# Antibody mutations against a bacterial PqqD family protein

The target is a bacterial PqqD family protein, with this sequence: MKFKSSFELRDVCGEHVLLATGIENINFSSLINLNETAADIYKNFVEKEFELSDVVDFVEKNYEGADHAKIVEDITALFEKFRESGVVES

The starting antibody Fv, numbered sequentially along each chain, is: VH: QVQLVESGGGVVQPGRSLRLSCAASGFTSIFYIMHWVRQAPGKGLEWVALIVLISDEKYYADSVKGRFTISRDNSKNTVYLQVNTLRAEDTALYYCARQDMPYEPGSNNNIEYWGQGTLVTVSS VL: QSVLTQPPSVSAAPGQMVTISCSGSSSNIGSGVTSWYQHLPGTAPKLLIYDNNKRPSGIPDRFSGSKSGTSVTLGITGLQTGDEADYYCGTVDVSREAYVFGGGTKLTVL

Co-folded model of the target and the binder:
């Protein structure tokens, strides 16, 4: 899977905000708040081809004290939200 | 509570410049799109320019491309329209307006808040 | 000429209804959502309809919007003398990379 190139991550007022760019998105633009972990995932995997397992490996490597099953659950939920928001290519 | 106040209009000769300002109050976020819209005497509404405050994307009507520049100063909560090389057809009441950017996918984008306008008259 | 085509004027008696059409193309109405604005002389424009058919808070349900293909329609029922105004449709045009308004429709309540 791959993140769409039509989105841009911005740090604004202490928030990580993902938005679609271009005039066609003026009518449909919505802001997507990302927590610190979701923002780190986006930054690391933008412009790459990847699988959910690659994201799980990244989180396990870079964040201490997290249970594997919980990480898989949280990453699965995060990417369901990204898919619903049109942030990822199928 | 949300208030938009335009200023900087006046009577100017053709070829001169003005800087219009839109001062915003009642909000401090930059999760909005700011528009300039004008109405010439006896004419309808004409969209002029927009700026997406979070991304700094800017778009202009063909009638003003290369002559007008939209900009912002977030520390002053103000959006500007630099209007250069003014022509008689630029004579109009200039409104600023705010369009919301919702956080939810598929939510509406609407131009809901408008100022009362600032008049630019281009006269020789 | 306006990118979005509206009739120049419409009229009806108090209590009756009118519709105001706005015709566009696949690059504007056909590819996105359209709003309607009321503009009373001496005041700022006012949003009446957004997302083709939704009303902002405070807009009575006698105002309605609909979309069919590349056209939208504003409906006004129970006309009142206070409804005399100019009415504009507006949307993004993706091919022009611009927001566009219709030419406006003057409503007269006789």
């Amino acid at each position: 899977m791959k993140f769409k190139s039509s989105f841009e991550l911005r740090d604004v007022c202490g928030e990580h905000v993902l938005l679609a760019t271009g005039i066609e998105n003026i009518n449909f633009s919505s802001l997507i708040n990302l927590n610190e972990t979701a923002a780190d995932i986006y930054k690391n995997f933008v412009e790459k081809e990847f699988e959910l397992s690659d994201v799980v490996d990244f989180v396990e490597k870079n964040y201490e004290g997290a249970d594997h099953a919980k990480i898989v659950e949280d990453i699965t939920a995060l990417f369901e939200k990204f898919r619903e928001s049109g942030v990822v290519e199928s | 509570q949300v208030q938009l106040v335009e200023s900087g209009g006046g009577v100017v000769q053709p070829g001169r410049s003005l800087r219009l300002s839109c001062a915003a109050s009642g909000f401090t976020s930059i999760f909005y799109i700011m528009h300039w819209v004008r109405q010439a005497p006896g004419k309808g509404l004409e969209w002029v320019a927009l700026i997406v405050l979070i991304s700094d994307e800017k778009y202009y009507a063909d009638s003003v491309k290369g002559r007008f520049t939209i900009s912002r100063d977030n520390s002053k909560n103000t959006v500007y329209l630099q209007v250069n090389t003014l022509r008689a057809e630029d004579t109009a009441l200039y409104y600023c307006a705010r369009q919301d950017m919702p956080y939810e996918p598929g939510s509406n984008n609407n131009i809901e808040y408008w100022g009362q306008g600032t008049l630019v008259t281009v006269s020789s | 000429q306006s990118v979005l085509t509206q009739p120049p004027s419409v009229s009806a008696a108090p209590g009756q209804m009118v519709t105001i059409s706005c015709s566009g193309s696949s690059s504007n109405i056909g590819s996105g959502v359209t709003s309607w604005y009321q503009h009373l002389p001496g005041t700022a424009p006012k949003l009446l309809i957004y997302d083709n058919n939704k009303r902002p808070s405070g807009i009575p349900d006698r105002f309605s919007g609909s979309k069919s293909g590349t056209s939208v329609t504003l409906g006004i029922t129970g006309l009142q003398t206070g409804d005399e105004a100019d009415y504009y449709c507006g949307t993004v045009d993706v091919s022009r990379e611009a927001y566009v308004f219709g030419g406006g429709t003057k409503l007269t309540v006789l």

Every structure and binding effect described here is a computed prediction, not a measurement.

## 1. VH 54 and 59, VL 31 and 92

VH I54 rests on target strand residues R10, V12, V17 and L19. VH Y59 packs against target I23 and hydrogen-bonds to its backbone. VL S31 grazes target F28, and VL V92 contacts the target's helix at I23, I26 and N27. If the starting design acquires VH I54→Y/VH Y59→Q/VL S31→N/VL V92→Q, which way does predicted binding move?

Downward. The variant has no reliable pose. Making hydrophobic contacts more polar may hurt, but no single mutation can be blamed.

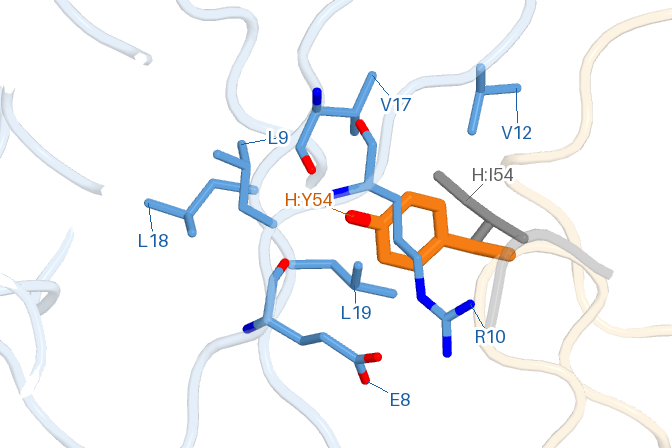
VH I54→Y, overlaid on the earlier pose near target R10, V12, V17 and L19, with the old side chain gray, the new one orange and target residues blue. Each close-up shows one of several predicted models, with close polar atoms joined by dashes; some don't hold up in repeat predictions, and the text doesn't count them.

## 2. VH 54

VH I54→V shortens the CDR-H2 side chain lying on target R10, V12, V17 and L19. Is this variant predicted to bind more tightly than the running best?

No, predicted binding is essentially unchanged, and isoleucine stays. Valine only brushes target R10 and L19, so isoleucine's fuller packing appears dispensable.

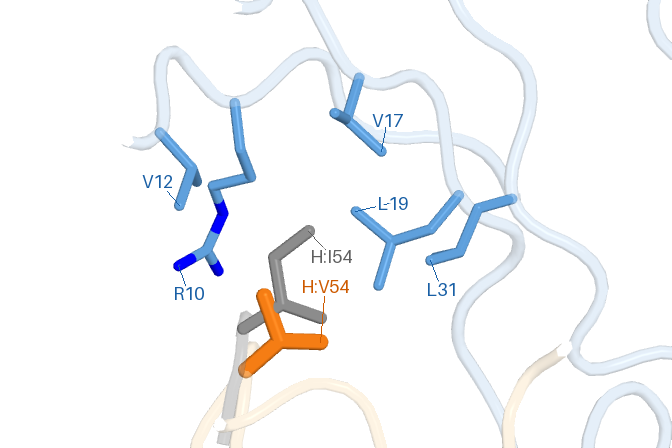
VH I54→V beside target R10, V12, V17 and L19.

## 3. VH 52 and 54, VL 31 and 32

VH I54 covers the target's strands, while VH V52 lightly touches target I26. VL S31 skims target F28, and VL G32 skims target N27 and F28. With VH V52→I/VH I54→P/VL S31→F/VL G32→M, does predicted binding drop?

Yes, it drops, and no dependable pose emerges. Proline could distort CDR-H2, or the larger side chains could crowd the target's helix.

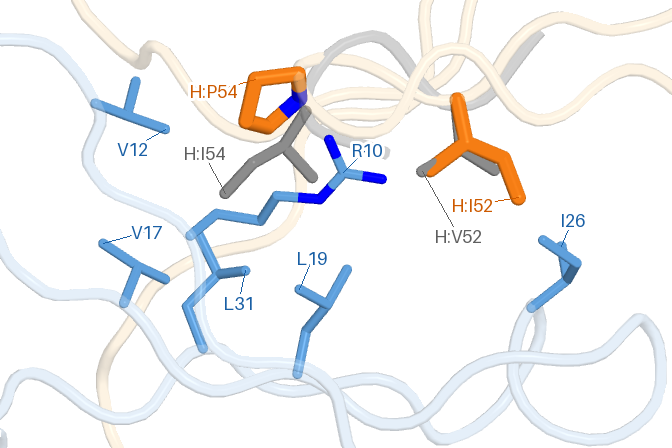
VH I54→P/VH V52→I, overlaid on the earlier pose near target R10, V12, V17 and I26.

## 4. VL 32

VL G32, in CDR-L1, makes only glancing contact with target N27 and F28. Would you agree that VL G32→Q is a better predicted binder than the running best?

Agree, it is predicted to bind better and becomes the running best. Glutamine hydrogen-bonds to the backbone of target E24 and packs against E24 and F28. VH Q99 gains a hydrogen bond to target N27 and VH L50 meets target I23, while VL V92 leaves target N27. A long side chain with a polar tip probably helps by reaching a helix that glycine could scarcely touch.

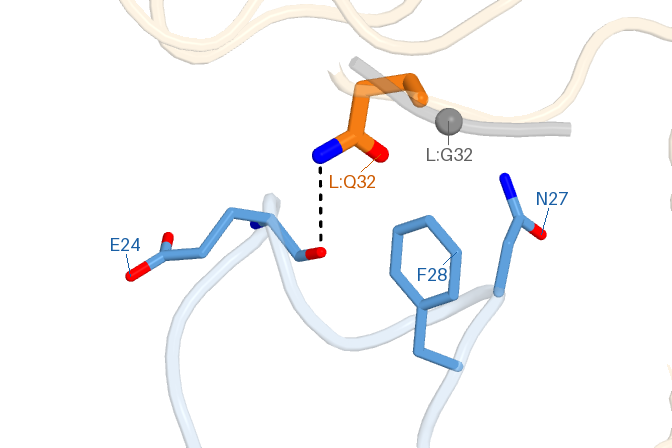
VL G32→Q beside target E24, N27 and F28.

## 5. VH 54

VH I54 sits against target R10, V12, V17 and L19. If the running best acquires VH I54→K, where does predicted binding go?

Sharply downward, with no trustworthy pose. Lysine likely brings a positive charge close to target R10 and onto an otherwise greasy patch, a problem valine does not have.

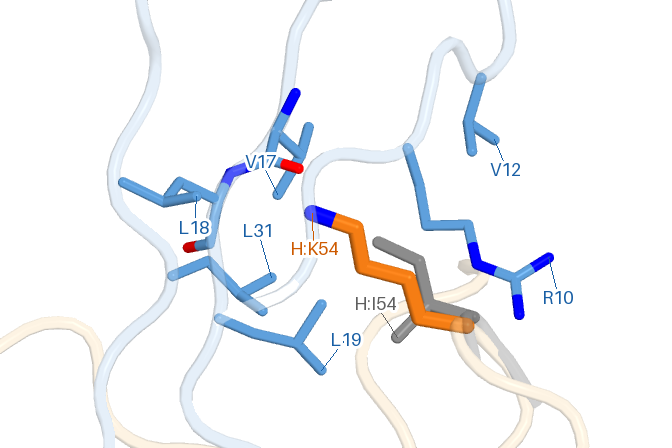
VH I54→K, overlaid on the earlier pose near target R10, V12, V17 and L19.

## 6. VH 108

VH N108, in CDR-H3, has no lasting contact with the target. Is VH N108→D expected to bind more tightly than the running best?

No, predicted binding is about the same, and asparagine stays. Aspartate finds no steady partner either, which probably explains the indifference. VL Q32 stops packing on target E24 at no apparent cost.

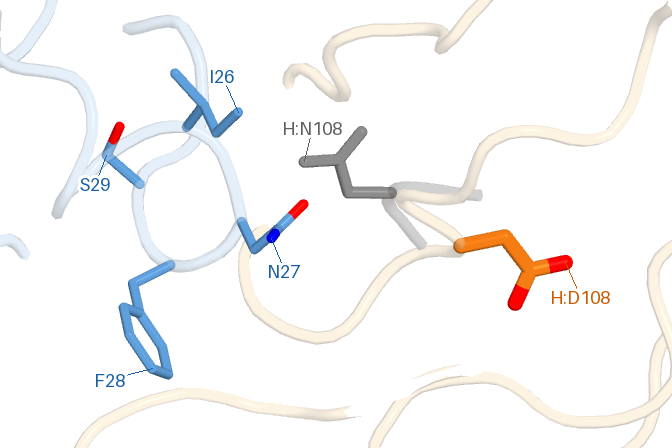
VH N108→D with target I26, N27, F28 and S29.

## 7. VH 50 and 103, VL 92 and 98

VH L50 and VL V92 pack against target I23, which VL A98 grazes, and VL V92 also meets target I26. VH Y103 hydrogen-bonds to target E15 and lies on L31 and N33. Does VH L50→V/VH Y103→F/VL V92→F/VL A98→R lower predicted binding?

Yes, it falls steeply, and the pose becomes uncertain. Added bulk and charge around target I23 may disrupt a close hydrophobic fit, though the mutations' effects cannot be separated here.

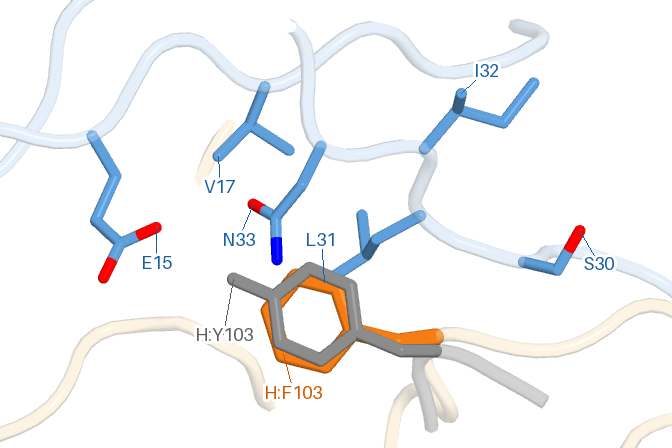
VH Y103→F beside target E15, V17, L31 and N33.

## 8. VH 59, 103 and 104, VL 97

VH Y59 packs on target G22 and I23 and bonds to the I23 backbone. VH Y103 engages target E15, L31 and N33. VH E104 brushes target S30, and VL E97 brushes target I23. Would you agree that VH Y59→F/VH Y103→L/VH E104→T/VL E97→L improves predicted binding?

Disagree; it is predicted to bind worse. VH F59 keeps the packing but loses the hydrogen bond, and VH L103 retains only target L31. The other two positions remain marginal contacts. The lost interactions could explain the decline, but none is tested separately.

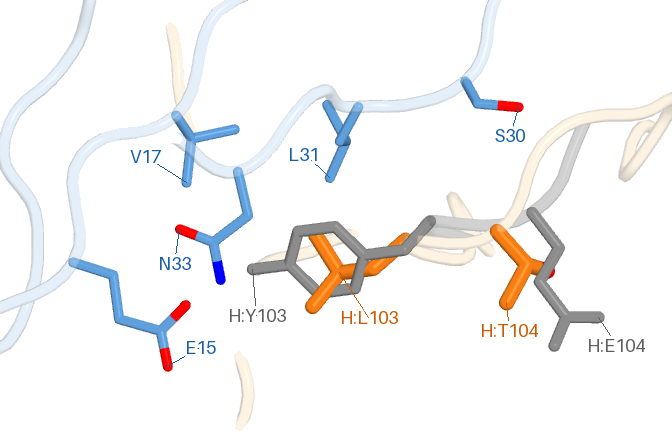
VH Y103→L/VH E104→T near target E15, S30, L31 and N33.

## 9. VH 31, 54, 104 and 110

VH F31 covers target V12, V17 and L31, and VH I54 covers target R10, V12, V17 and L19. VH E104 skims target S30, and VH N110 hydrogen-bonds to target N27. Which way does VH F31→N/VH I54→N/VH E104→G/VH N110→Y move predicted binding?

Far downward, and the pose shifts. VH N31 keeps only target L31, VH Y110 makes no steady contact, and VH L50 leaves target I23. Backbone hydrogen bonds form from VH N54 to target R10 and from VH G104 to target S30 and L31, but they apparently cannot offset the losses.

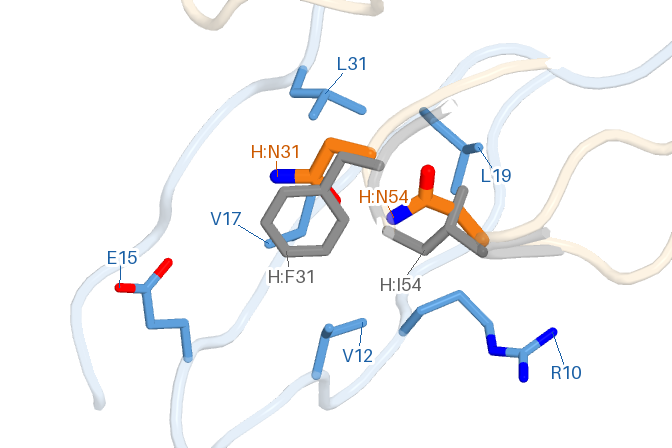
VH I54→N/VH F31→N near target R10, V12, V17 and L31.

## 10. VH 31

VH F31, in CDR-H1, packs against target V12, V17 and L31. Is VH F31→R predicted to bind more tightly than the running best?

No, predicted binding is essentially unchanged, and phenylalanine stays. Arginine gives up target V12 and V17, keeps L31 and forms a salt bridge with E15. VH I54 also gains target L31, and VH Y103 bonds to target N33. The new interactions seem to balance the lost packing.

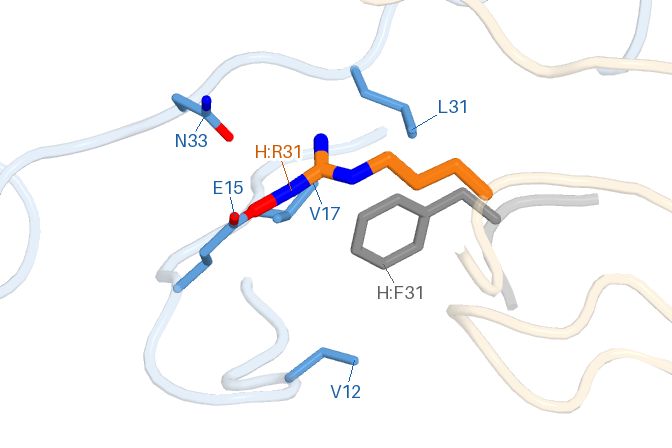
VH F31→R beside target V12, E15, V17 and L31.

## 11. VH 103

VH Y103, in CDR-H3, hydrogen-bonds to target E15 and rests on L31 and N33. When VH Y103→F is made alone, does predicted binding drop?

No, it climbs, and this variant becomes the running best. The ring loses the bond to target E15 but adds V17 to its packing on L31 and N33, while VL Q32 loses its packing on target E24. Without the hydroxyl, the ring may settle better onto the hydrophobic patch. The decline in variant 7 therefore probably came from the accompanying mutations.

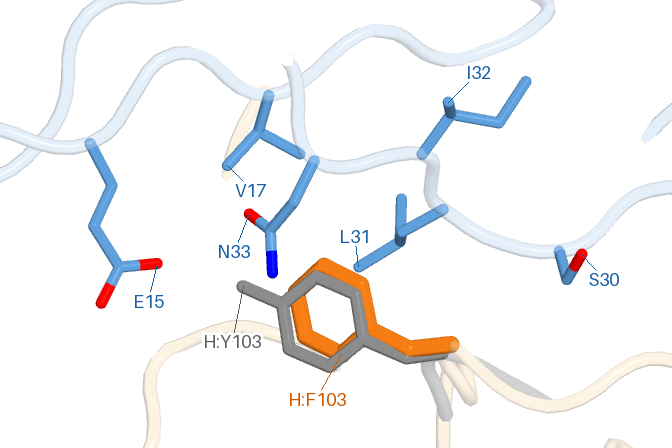
VH Y103→F beside target E15, V17, L31 and N33.

## 12. VH 33, 57 and 59, VL 98

VH I33 contacts target I26. VH E57 packs on target T21 and bonds to the G22 backbone, and VH Y59 packs on and bonds to target I23, which VL A98 grazes. Would you agree that VH I33→T/VH E57→Y/VH Y59→F/VL A98→V is a better predicted binder?

Disagree; it is predicted to bind much worse and has no convincing pose. The mutations may jointly remove the hydrogen bonds to the target's backbone and weaken the packing on target I26.

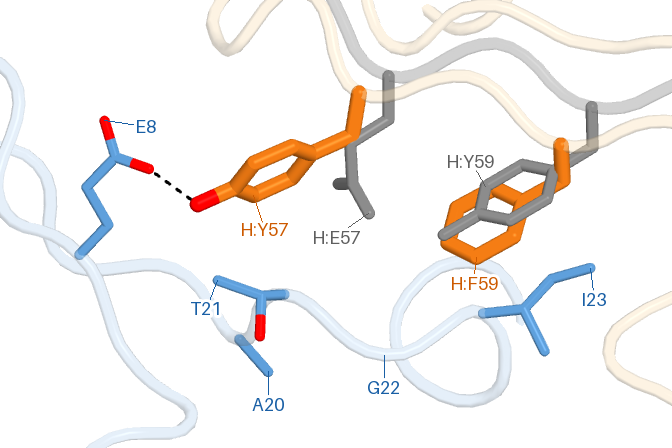
VH E57→Y/VH Y59→F near target T21, G22 and I23.

## 13. VH 32, 54 and 55, VL 34

VH I54 packs on target R10, V12 and V17, and VH S55 makes a backbone hydrogen bond with target R10. VH Y32 and VL T34 have no steady target contact. With VH Y32→A/VH I54→V/VH S55→N/VL T34→V, which way does predicted binding move?

Upward, and all four mutations enter the running best. VH V54 keeps only target R10, while VH N55 hydrogen-bonds to target E8 and packs against R10. VH A32 and VL V34 still make no steady contact. Reaching target E8 is a plausible benefit, especially as VH I54→V was neutral earlier, but indirect effects of the other two mutations cannot be excluded.

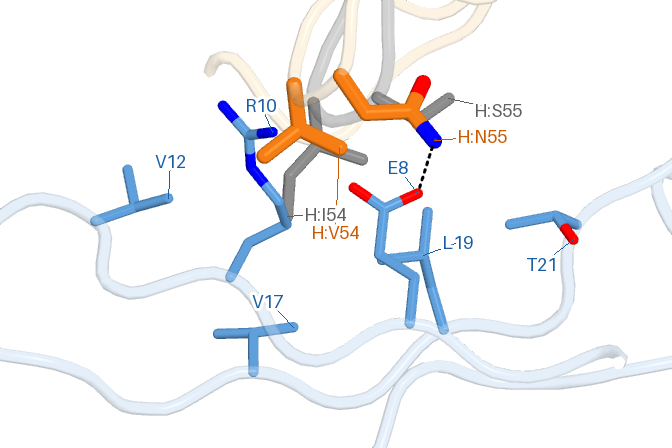
VH I54→V/VH S55→N near target E8, R10, V12 and V17.

## 14. VH 104

VH E104, in CDR-H3, only just reaches target S30. Is VH E104→I predicted to bind more tightly than the running best?

No, predicted binding is far weaker. Isoleucine makes the same faint contact, so the contacts do not explain the result. Glutamate may support the loop's shape or its exposure to water.

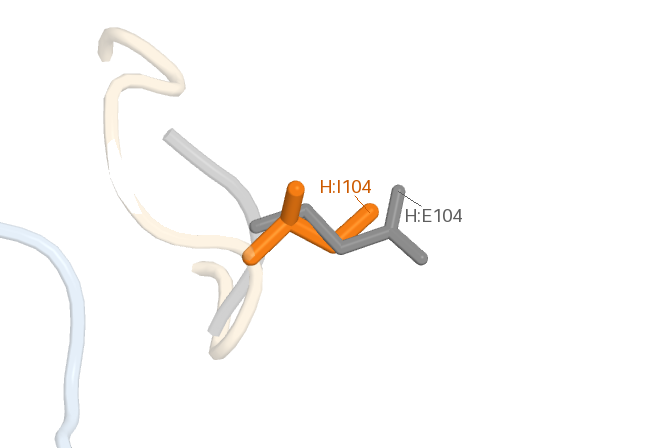
VH E104→I, with no target residue near enough to be drawn.

## 15. VH 107

VH S107, in CDR-H3, has no persistent target contact. Does VH S107→P lower predicted binding?

Yes, it drops. Proline packs against target F28, VH L50 gains target I26, and VH P102 engages target S29. However, VH P102 loses its backbone-to-backbone hydrogen bond with target L31, VL Q32 leaves target F28, and VL V33 leaves target N27. The stiffer loop probably trades established contacts for less useful ones.

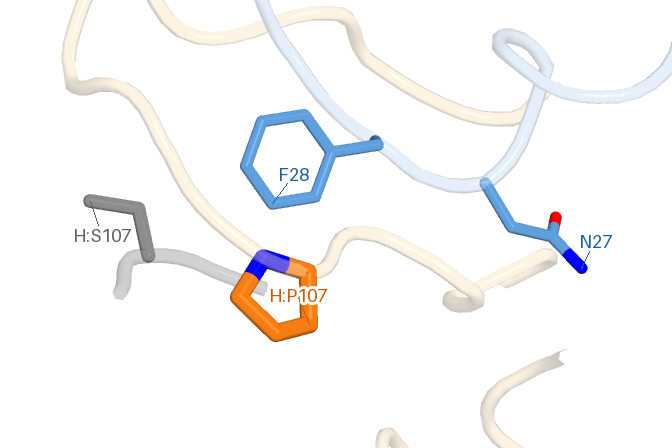
VH S107→P near target N27 and F28, with the old binder overlaid on the new pose.

## 16. VH 59, 103 and 110, VL 51

VH Y59 holds target G22 and I23, and VH F103 lies across target V17, L31, I32 and N33. VH N110 hydrogen-bonds to target N27, which VL D51 brushes. Would you agree that VH Y59→M/VH F103→M/VH N110→S/VL D51→M improves predicted binding?

Disagree; it is predicted to bind far worse, and no reliable pose is found. Losing both rings and altering the polar partners of target N27 may each contribute.

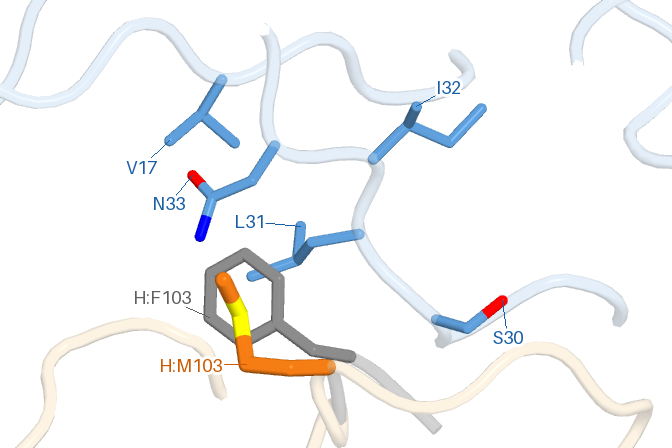
VH F103→M beside target V17, L31, I32 and N33.

## What the predictions favor for this target

The overall best is variant 13, which carries VH Y32→A/VH I54→V/VH S55→N/VH Y103→F/VL G32→Q/VL T34→V. It is predicted to bind far better than the starting design, with moderate confidence in the modelled interface.

Its sequence is: VH: QVQLVESGGGVVQPGRSLRLSCAASGFTSIFAIMHWVRQAPGKGLEWVALIVLVNDEKYYADSVKGRFTISRDNSKNTVYLQVNTLRAEDTALYYCARQDMPFEPGSNNNIEYWGQGTLVTVSS VL: QSVLTQPPSVSAAPGQMVTISCSGSSSNIGSQVVSWYQHLPGTAPKLLIYDNNKRPSGIPDRFSGSKSGTSVTLGITGLQTGDEADYYCGTVDVSREAYVFGGGTKLTVL

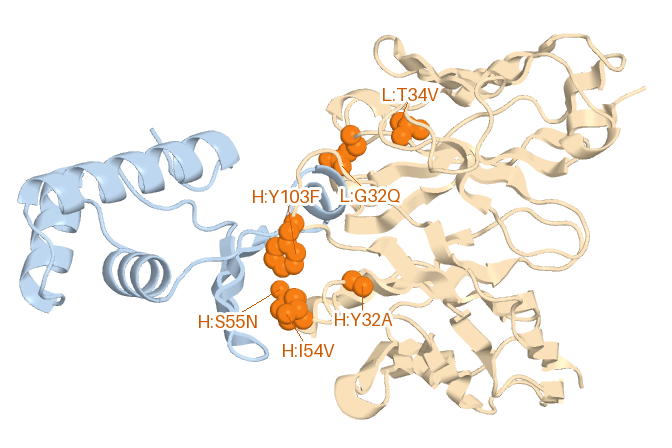
The final complex, with the target pale blue, the binder pale orange and side chains that differ from the start shown as orange spheres.

On the patch formed by target V12, V17 and L31, the predictions favor hydrophobic cover from VH I30, F31, M101 and F103. Phenylalanine beats tyrosine at VH 103, while arginine is tolerated at VH 31, where it can reach target E15. Beside target R10, they favor isoleucine or valine at VH 54. VH N55 adds a bond to target E8, though its own contribution is untested.

Along the target's helix, VH I33, VH L50 and VL V92 supply aliphatic packing on I23 and I26, and the predictions favor glutamine over glycine at VL 32, beside target E24 and F28. Polar side chains complete the interface: VH E57 and Y59 bond to the backbone of target G22 and I23, and VH Q99, N109 and N110 engage target N27. Every variant replacing VH Y59 fares worse, although always with other mutations present.

The predictions argue against lysine at VH 54, isoleucine in place of VH E104, and proline at VH 107, which costs the backbone pairing between VH P102 and target L31.